The target was the quinol monooxygenase YgiN from Desulfocapsaceae.

Target sequence: MTENNASEHTTAITVLWEYIVRDGYLDQFLQAYASDGTWAELFRKHPGYLKTELIRDSSNPNRFITIDHWVSLPAYSTMKHLSRNEYKSMDEHCEKFTVDENYIGVFAQLTDRQQP

Starting minibinder sequence: RRFEEPTEEELRAILRELARLLRTASGEELIISFYNIAMALGMSAEEAIAFLRENGVNDEEIIRRVRELFENQ

Predicted complex (target, then binder):
Amino acid sequence: MTENNASEHTTAITVLWEYIVRDGYLDQFLQAYASDGTWAELFRKHPGYLKTELIRDSSNPNRFITIDHWVSLPAYSTMKHLSRNEYKSMDEHCEKFTVDENYIGVFAQLTDRQQP
Amino acid sequence: RRFEEPTEEELRAILRELARLLRTASGEELIISFYNIAMALGMSAEEAIAFLRENGVNDEEIIRRVRELFENQ
Repeated sequence: MTENNASEHTTAITVLWEYIVRDGYLDQFLQAYASDGTWAELFRKHPGYLKTELIRDSSNPNRFITIDHWVSLPAYSTMKHLSRNEYKSMDEHCEKFTVDENYIGVFAQLTDRQQP
Repeated sequence: RRFEEPTEEELRAILRELARLLRTASGEELIISFYNIAMALGMSAEEAIAFLRENGVNDEEIIRRVRELFENQ
């Protein structure tokens, strides 16, 4: 990641995670990962959090993606560092809800080059 | 959401962002956050203060508060 060279401008980002939900755990997964879930409550305590979206794969009903919106990469990184104990505790609690969890990445809002 | 320890690169990016925010805001939460990241990077009070000044943070109340945080650890 070379965003250090992108320099002075702070750009809103999204952080994407993929989950395969474990049979029998959908309700618990939703309580934690939905836009108003316990993860969102943790993030909301920190400056720069915007929102979380939870989307479901139309072809695989057990597959979900979370899309976490932050005003900047440093805001997101700052939350992880300062809340690391609470974050780890939440992650441990939530591990049983899924059979697979994959980090997709961090994505920056593109500067409009081709669109008005 | 697995937790991964931040790299030194990520910590430095966080520090720069906190300094940038402190150019125009001075809330105690931001100041404490800056201090915590500086501590995570192993910086001395003098190094942290120099970093703030290099990044345009010259408000002496912010500087004093940062120094106090280092002194009270």

Every structure and outcome described here was a computed prediction, not a laboratory measurement.

## Design 1: E17V

The binder's Glu17, in its first helix, lay against the target's Pro74. In a word, the prediction for E17V was worse. The variant had no reliable placement, so its contacts could not explain the loss. The starting design remained the template.

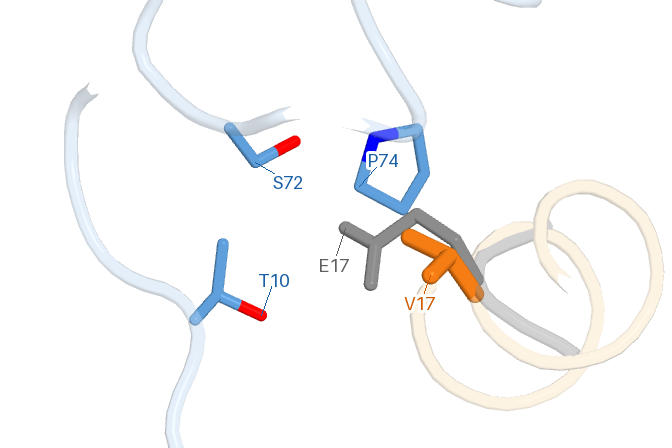
E17V, laid onto the earlier pose near the target's Thr10, Ser72 and Pro74, with the old side chain gray, the new one orange and target residues blue. Throughout, dashed lines are the polar contacts of just the one model drawn; a bond that most other predictions lack is treated as absent in the text.

## Design 2: R1P and A13M

Arg1, at the tip of the binder's N-terminal loop, packed among the target's Trp17, Tyr33, Trp39, Phe43, Thr66 and Tyr87, hydrogen-bonded to Tyr19, Thr66 and Glu101, and formed a salt bridge with Asp68. Ala13, in the first helix, only grazed the target's Pro74.

Introducing R1P and A13M greatly increased predicted affinity. Pro1 sat among Trp17, Tyr33, Trp39 and Tyr87, with a backbone hydrogen bond to Tyr87. Met13 covered Leu73 and Pro74, and the binder's Glu10 gained packing and a hydrogen bond with the target's Ser77. Both new side chains suited nonpolar surroundings, but this design could not apportion the credit. It became the template.

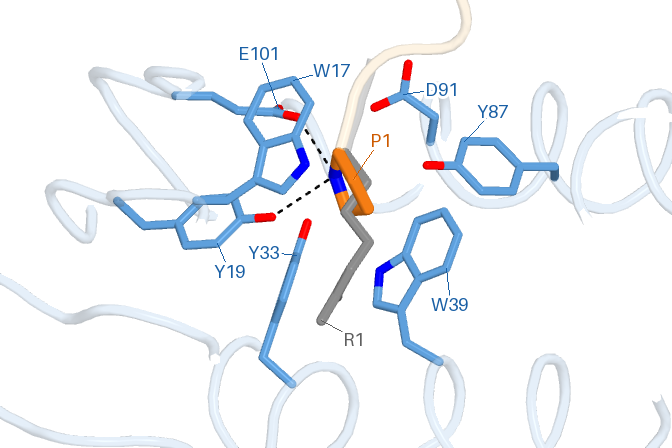
R1P with the target's Trp17, Tyr33, Trp39 and Tyr87.

## Design 3: R2Y

The binder's Arg2 rested on the target's Trp17 and hydrogen-bonded to Glu101, using both backbone and side chain. Grafting R2Y onto the template sharply loosened its modelled grip. Tyr2 merely brushed the target's Lys80 and Tyr87, and the binder's Phe3 lost contact with Lys80. The loop had probably lost its tie to the Glu101 strand.

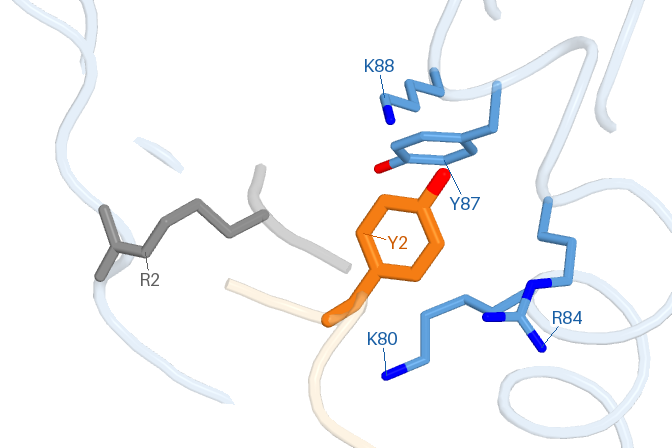
R2Y near the target's Lys80, Arg84, Tyr87 and Lys88, with the old binder laid onto the new pose.

## Design 4: N36E

Asn36, in the binder's second helix, had no lasting contact with the target. N36E gave a better predicted binder. Glu36 formed a salt bridge with the target's Arg84, although the binder's Glu10 stopped packing against Ser77. Placing an acid opposite a basic residue had apparently put an idle position to use, and the edit joined the template.

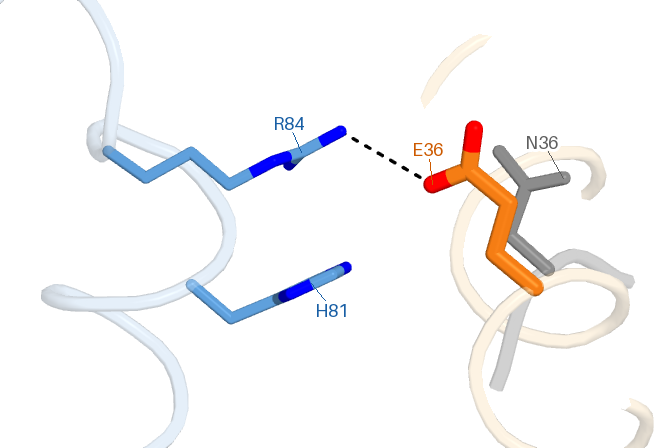
N36E with the target's His81 and Arg84.

## Design 5: E17Q

The binder's Glu17 now touched the target's Pro74, Ala75 and Thr78. When E17Q was applied, predicted binding went down. Gln17 kept Pro74 and Thr78 but lost Ala75. Since glutamine has nearly the shape of glutamate, the negative charge may have mattered, although no salt bridge was seen at this position.

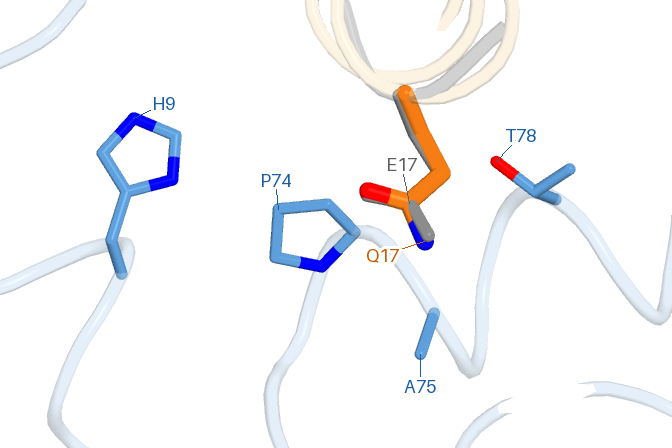
E17Q with the target's Pro74, Ala75 and Thr78.

## Design 6: E10Q and I14H

In the binder's first helix, Glu10 formed a salt bridge with the target's Lys80, while Ile14 nestled against Ser77, Thr78 and His81. The computed verdict on E10Q with I14H was much worse. No dependable binding arrangement emerged. Losing the charge pair or replacing a branched hydrocarbon with a polar ring could each have hurt, and their effects could not be separated.

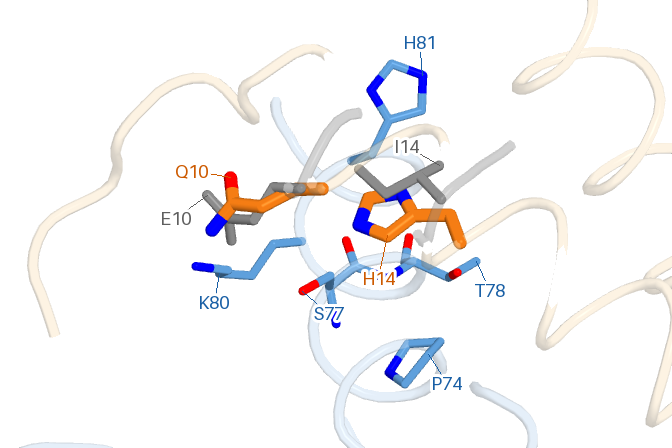
I14H and E10Q with the target's Ser77, Thr78, Lys80 and His81.

## Design 7: R2Q

The template's Arg2 linked the target's Trp17 and Glu101. Introducing R2Q greatly decreased predicted affinity. Gln2 still lay on Trp17, and the binder's Glu10 regained its packing on Ser77, but the hydrogen bonds to Glu101 vanished. A shorter, neutral side chain seemed unable to replace arginine's reach and hydrogen-bonding guanidinium group.

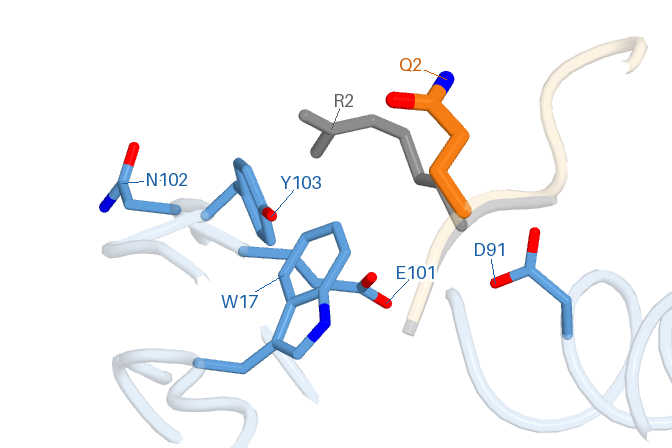
R2Q with the target's Trp17 and Glu101.

## Design 8: R2G

This edit removed the side chain through which the binder's Arg2 met the target's Trp17 and the Glu101 backbone. Grafted onto the template, R2G left the predicted grip far looser. Gly2 made only a backbone hydrogen bond to the target's Tyr87. Even the main-chain bond to Glu101 disappeared, suggesting that arginine's side chain had held the loop in register.

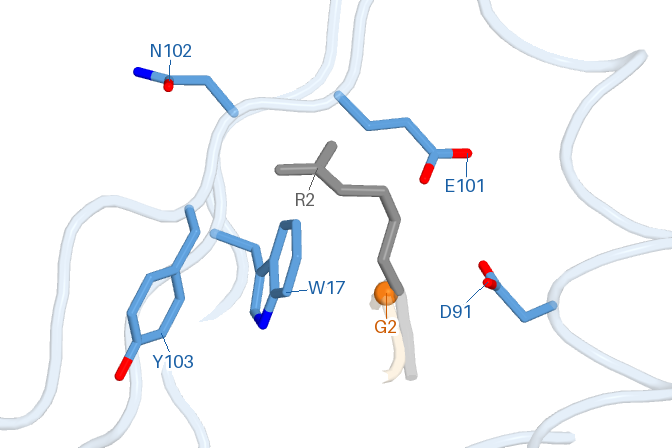
R2G with the target's Trp17, Asp91 and Glu101.

## Design 9: R2Q and R20Q

The binder's Arg2 engaged the target's Trp17 and Glu101, whereas Arg20, in the first helix, had no regular partner on the target. R2Q with R20Q made a much worse binder in the prediction. Gln2 again kept only Trp17, and Gln20 stayed out of contact. R2Q alone had caused a large loss, so it probably accounted for this one, with no sign of rescue by R20Q.

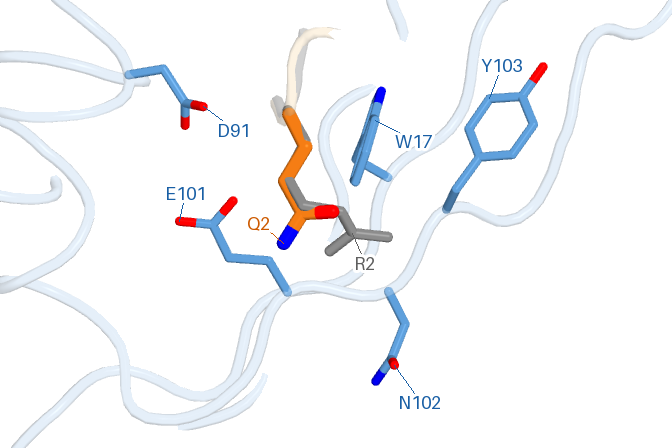
R2Q with the target's Trp17, Glu101 and Tyr103.

## Design 10: M13F

The binder's Met13 covered the target's Leu73 and Pro74. With M13F applied, expected binding fell steeply. Phe13 left both residues and leaned on the target's His9 instead. Being hydrophobic was evidently not enough: flexible methionine could presumably follow a surface that the rigid ring could not.

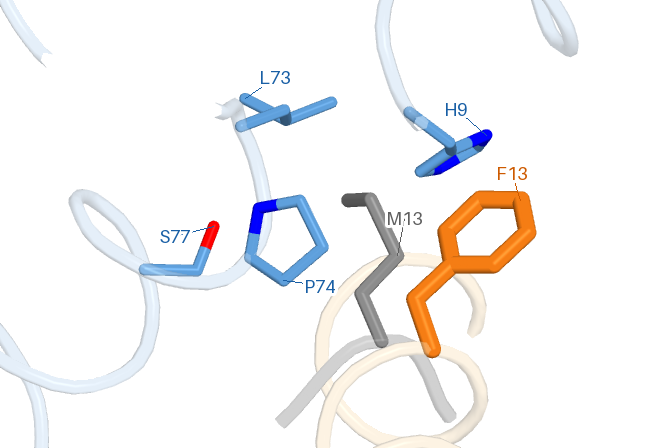
M13F with the target's His9, Leu73 and Pro74.

## Design 11: S33G

Ser33, in the binder's second helix, made only glancing contact with the target's His81 and Leu82. Summed up in a word, S33G was predicted to be better. Gly33 touched them just as lightly, and the gains lay elsewhere in the binder: Leu18 reached Leu82, Glu36 hydrogen-bonded to His81, and Glu10 packed on Ser77 again. Glycine usually costs helix stability, but here removing a side chain may have let the surfaces settle together. The edit was carried into the template.

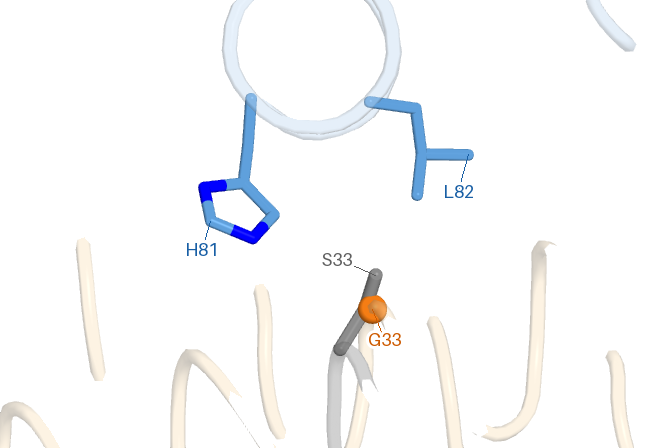
S33G with the target's His81 and Leu82.

## Design 12: P1L and E10Y

The binder's Pro1 sat among the target's Trp17, Tyr33, Trp39 and Tyr87, and its Glu10 bonded to Ser77 and Lys80. Introducing P1L and E10Y reduced computed affinity by a wide margin. Leu1 only skimmed Trp17 and Asp91, while Tyr10 packed on Ser77 without either polar bond. The binder's Arg2 also lost Trp17 and Glu101. Both the loop and the helix seemed to have lost their footing, so neither edit could be blamed alone.

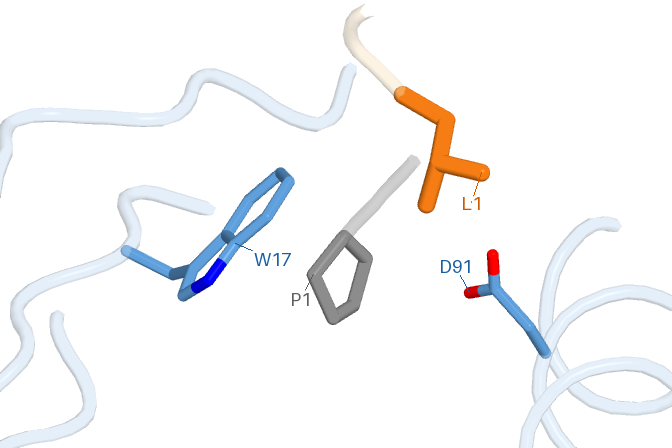
P1L near the target's Trp17 and Asp91, with the old binder laid onto the new pose.

## Design 13: G33H

The template's Gly33 lay at the edge of contact with the target's His81 and Leu82. Grafting in G33H loosened the predicted grip. His33 packed against Leu82, but the binder's Glu36 lost its hydrogen bond to His81, and its Glu10 let go of Ser77. As with serine, a side chain here appeared to keep other residues from their partners.

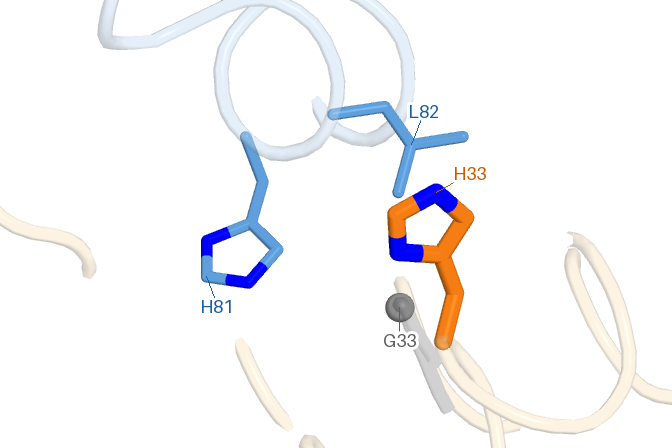
G33H with the target's His81 and Leu82.

## Design 14: E17L

The binder's Glu17 lay across the target's Pro74 and Thr78. The model rated E17L a far worse binder. Leu17 touched Pro74 and Ala75, while the binder's Glu10 lost both Ser77 and its salt bridge to Lys80, hinting that the helix had shifted. Valine, glutamine and leucine had all fallen short here, which pointed to a preference for the acid, though the contacts did not reveal why.

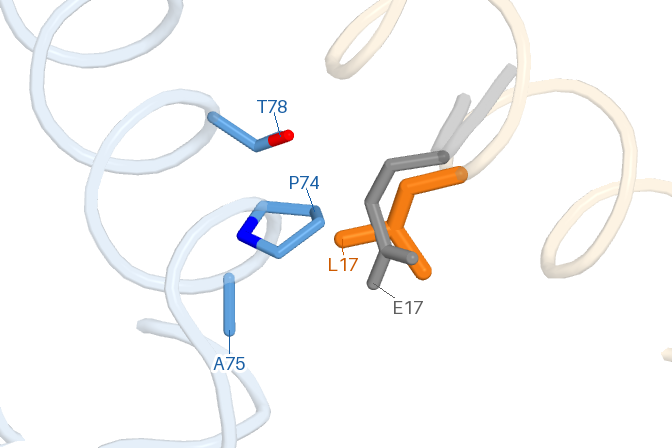
E17L with the target's Pro74, Ala75 and Thr78.

## Design 15: P1R

The binder's Pro1 occupied the aromatic pocket formed by the target's Trp17, Tyr33, Trp39 and Tyr87. When P1R was applied, predicted binding stayed about flat. Arg1 packed on Trp17, Trp39, Phe43, Thr66 and Tyr87, and restored the hydrogen bonds to Tyr19, Thr66 and Glu101 and the salt bridge to Asp68. The cost of burying a flexible, charged side chain may have offset those bonds. The tie also suggested that A13M had supplied much of the gain in design 2. The template kept proline.

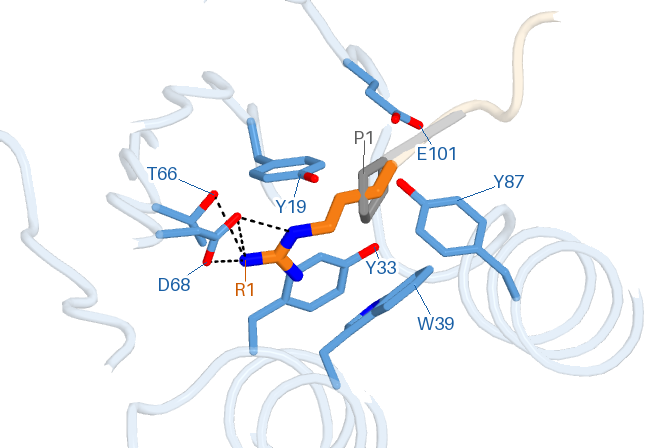
P1R with the target's Tyr19, Trp39, Thr66, Asp68 and Glu101.

## Design 16: I14S

The binder's Ile14 fitted against the target's Ser77, Thr78 and His81. The prediction for I14S, in short, was much worse. Ser14 hydrogen-bonded to Thr78 and the Pro74 backbone. The binder's Pro6, Leu11 and Glu36 picked up packing on Lys80, His81 and Leu82, respectively, but its Glu10 lost Ser77 and Lys80. The new contacts apparently could not replace isoleucine's close fit between the helices.

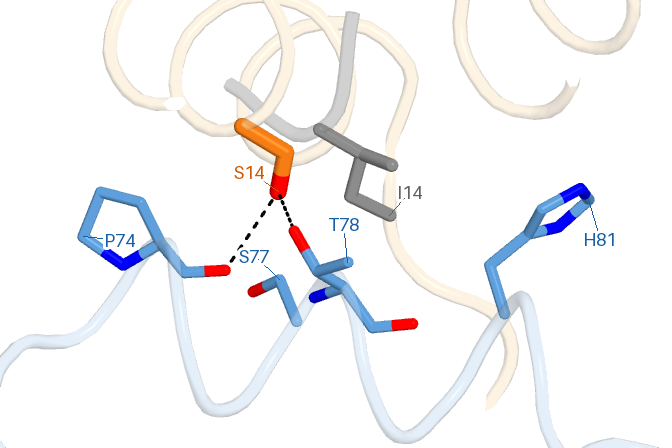
I14S with the target's Pro74, Ser77, Thr78 and His81.

## Design 17: F3W and E54R

Phe3, in the binder's loop, lay along the target's Lys80, Arg84, Tyr87 and Lys88, while Glu54, in the third helix, made no sustained target contact. Introducing F3W and E54R left predicted affinity essentially unchanged. Trp3 kept the same partners and added a backbone hydrogen bond to the target's Asp91, and Arg54 remained unengaged. This surface seemed to accept either ring, although neither edit was tried alone. The template stayed as it was.

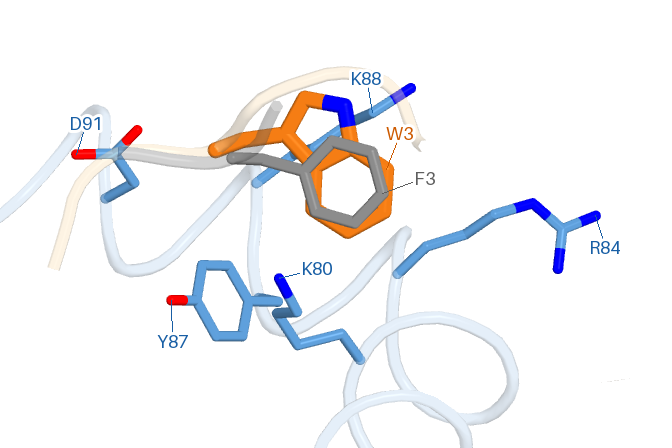
F3W with the target's Lys80, Arg84, Tyr87, Lys88 and Asp91.

## Design 18: P1R and I14L

The binder's Pro1 sat in the target's aromatic pocket, and its Ile14 met Ser77, Thr78 and His81. Grafting P1R and I14L onto the template greatly weakened its modelled grip. Arg1 made the same contacts as in design 15, Leu14 kept isoleucine's partners, and the backbone of the binder's Gly33 bonded to His81. However, the binder's Glu17 and Leu18 lost Thr78, and its Leu21 lost the target's Pro47. Since P1R alone had been neutral, I14L was the likely cause, its different branching perhaps displacing the rest of the helix.

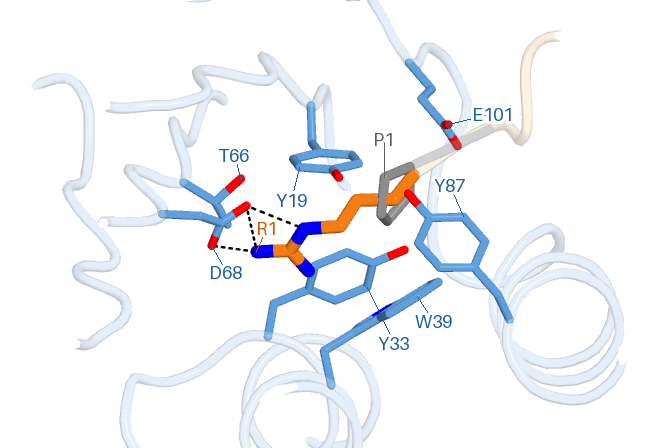
P1R with the target's Tyr19, Trp39, Asp68, Tyr87 and Glu101.

## What the predictions favored

Design 11 was the best overall. It carried R1P, A13M, S33G and N36E, had a confidently modelled interface, and was predicted to bind far better than the starting design.

Final sequence: PRFEEPTEEELRMILRELARLLRTASGEELIIGFYEIAMALGMSAEEAIAFLRENGVNDEEIIRRVRELFENQ

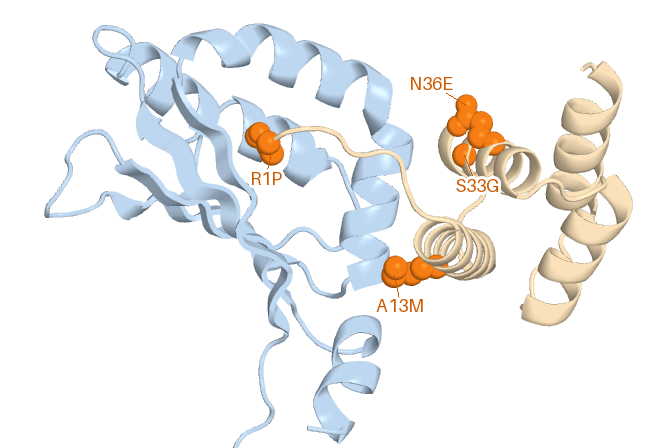
The final complex, with the target pale blue, the binder pale orange and the side chains that differ from the start as orange spheres.

In the binder's loop, the predictions favored proline or arginine at position 1 for the target's aromatic pocket, arginine at 2 for Trp17 and Glu101, and an aromatic ring at 3 beside Tyr87 and the surrounding basic side chains.

In the first helix, they favored flexible methionine at 13 over the target's Leu73 and Pro74, isoleucine at 14 against Ser77, Thr78 and His81, and glutamate at 17. Glutamate at 10 paired with the target's Lys80, though it was never edited alone. In the second helix, they favored glycine at 33 to leave room by His81 and Leu82, and glutamate at 36 to meet Arg84.

The changes to avoid, by these predictions, were replacing the binder's Arg2, putting a rigid ring at 13, reshaping Ile14, removing the charge at 17 and adding bulk at 33. New contacts at an edited position were a poor bargain when they cost the binder's other residues their partners.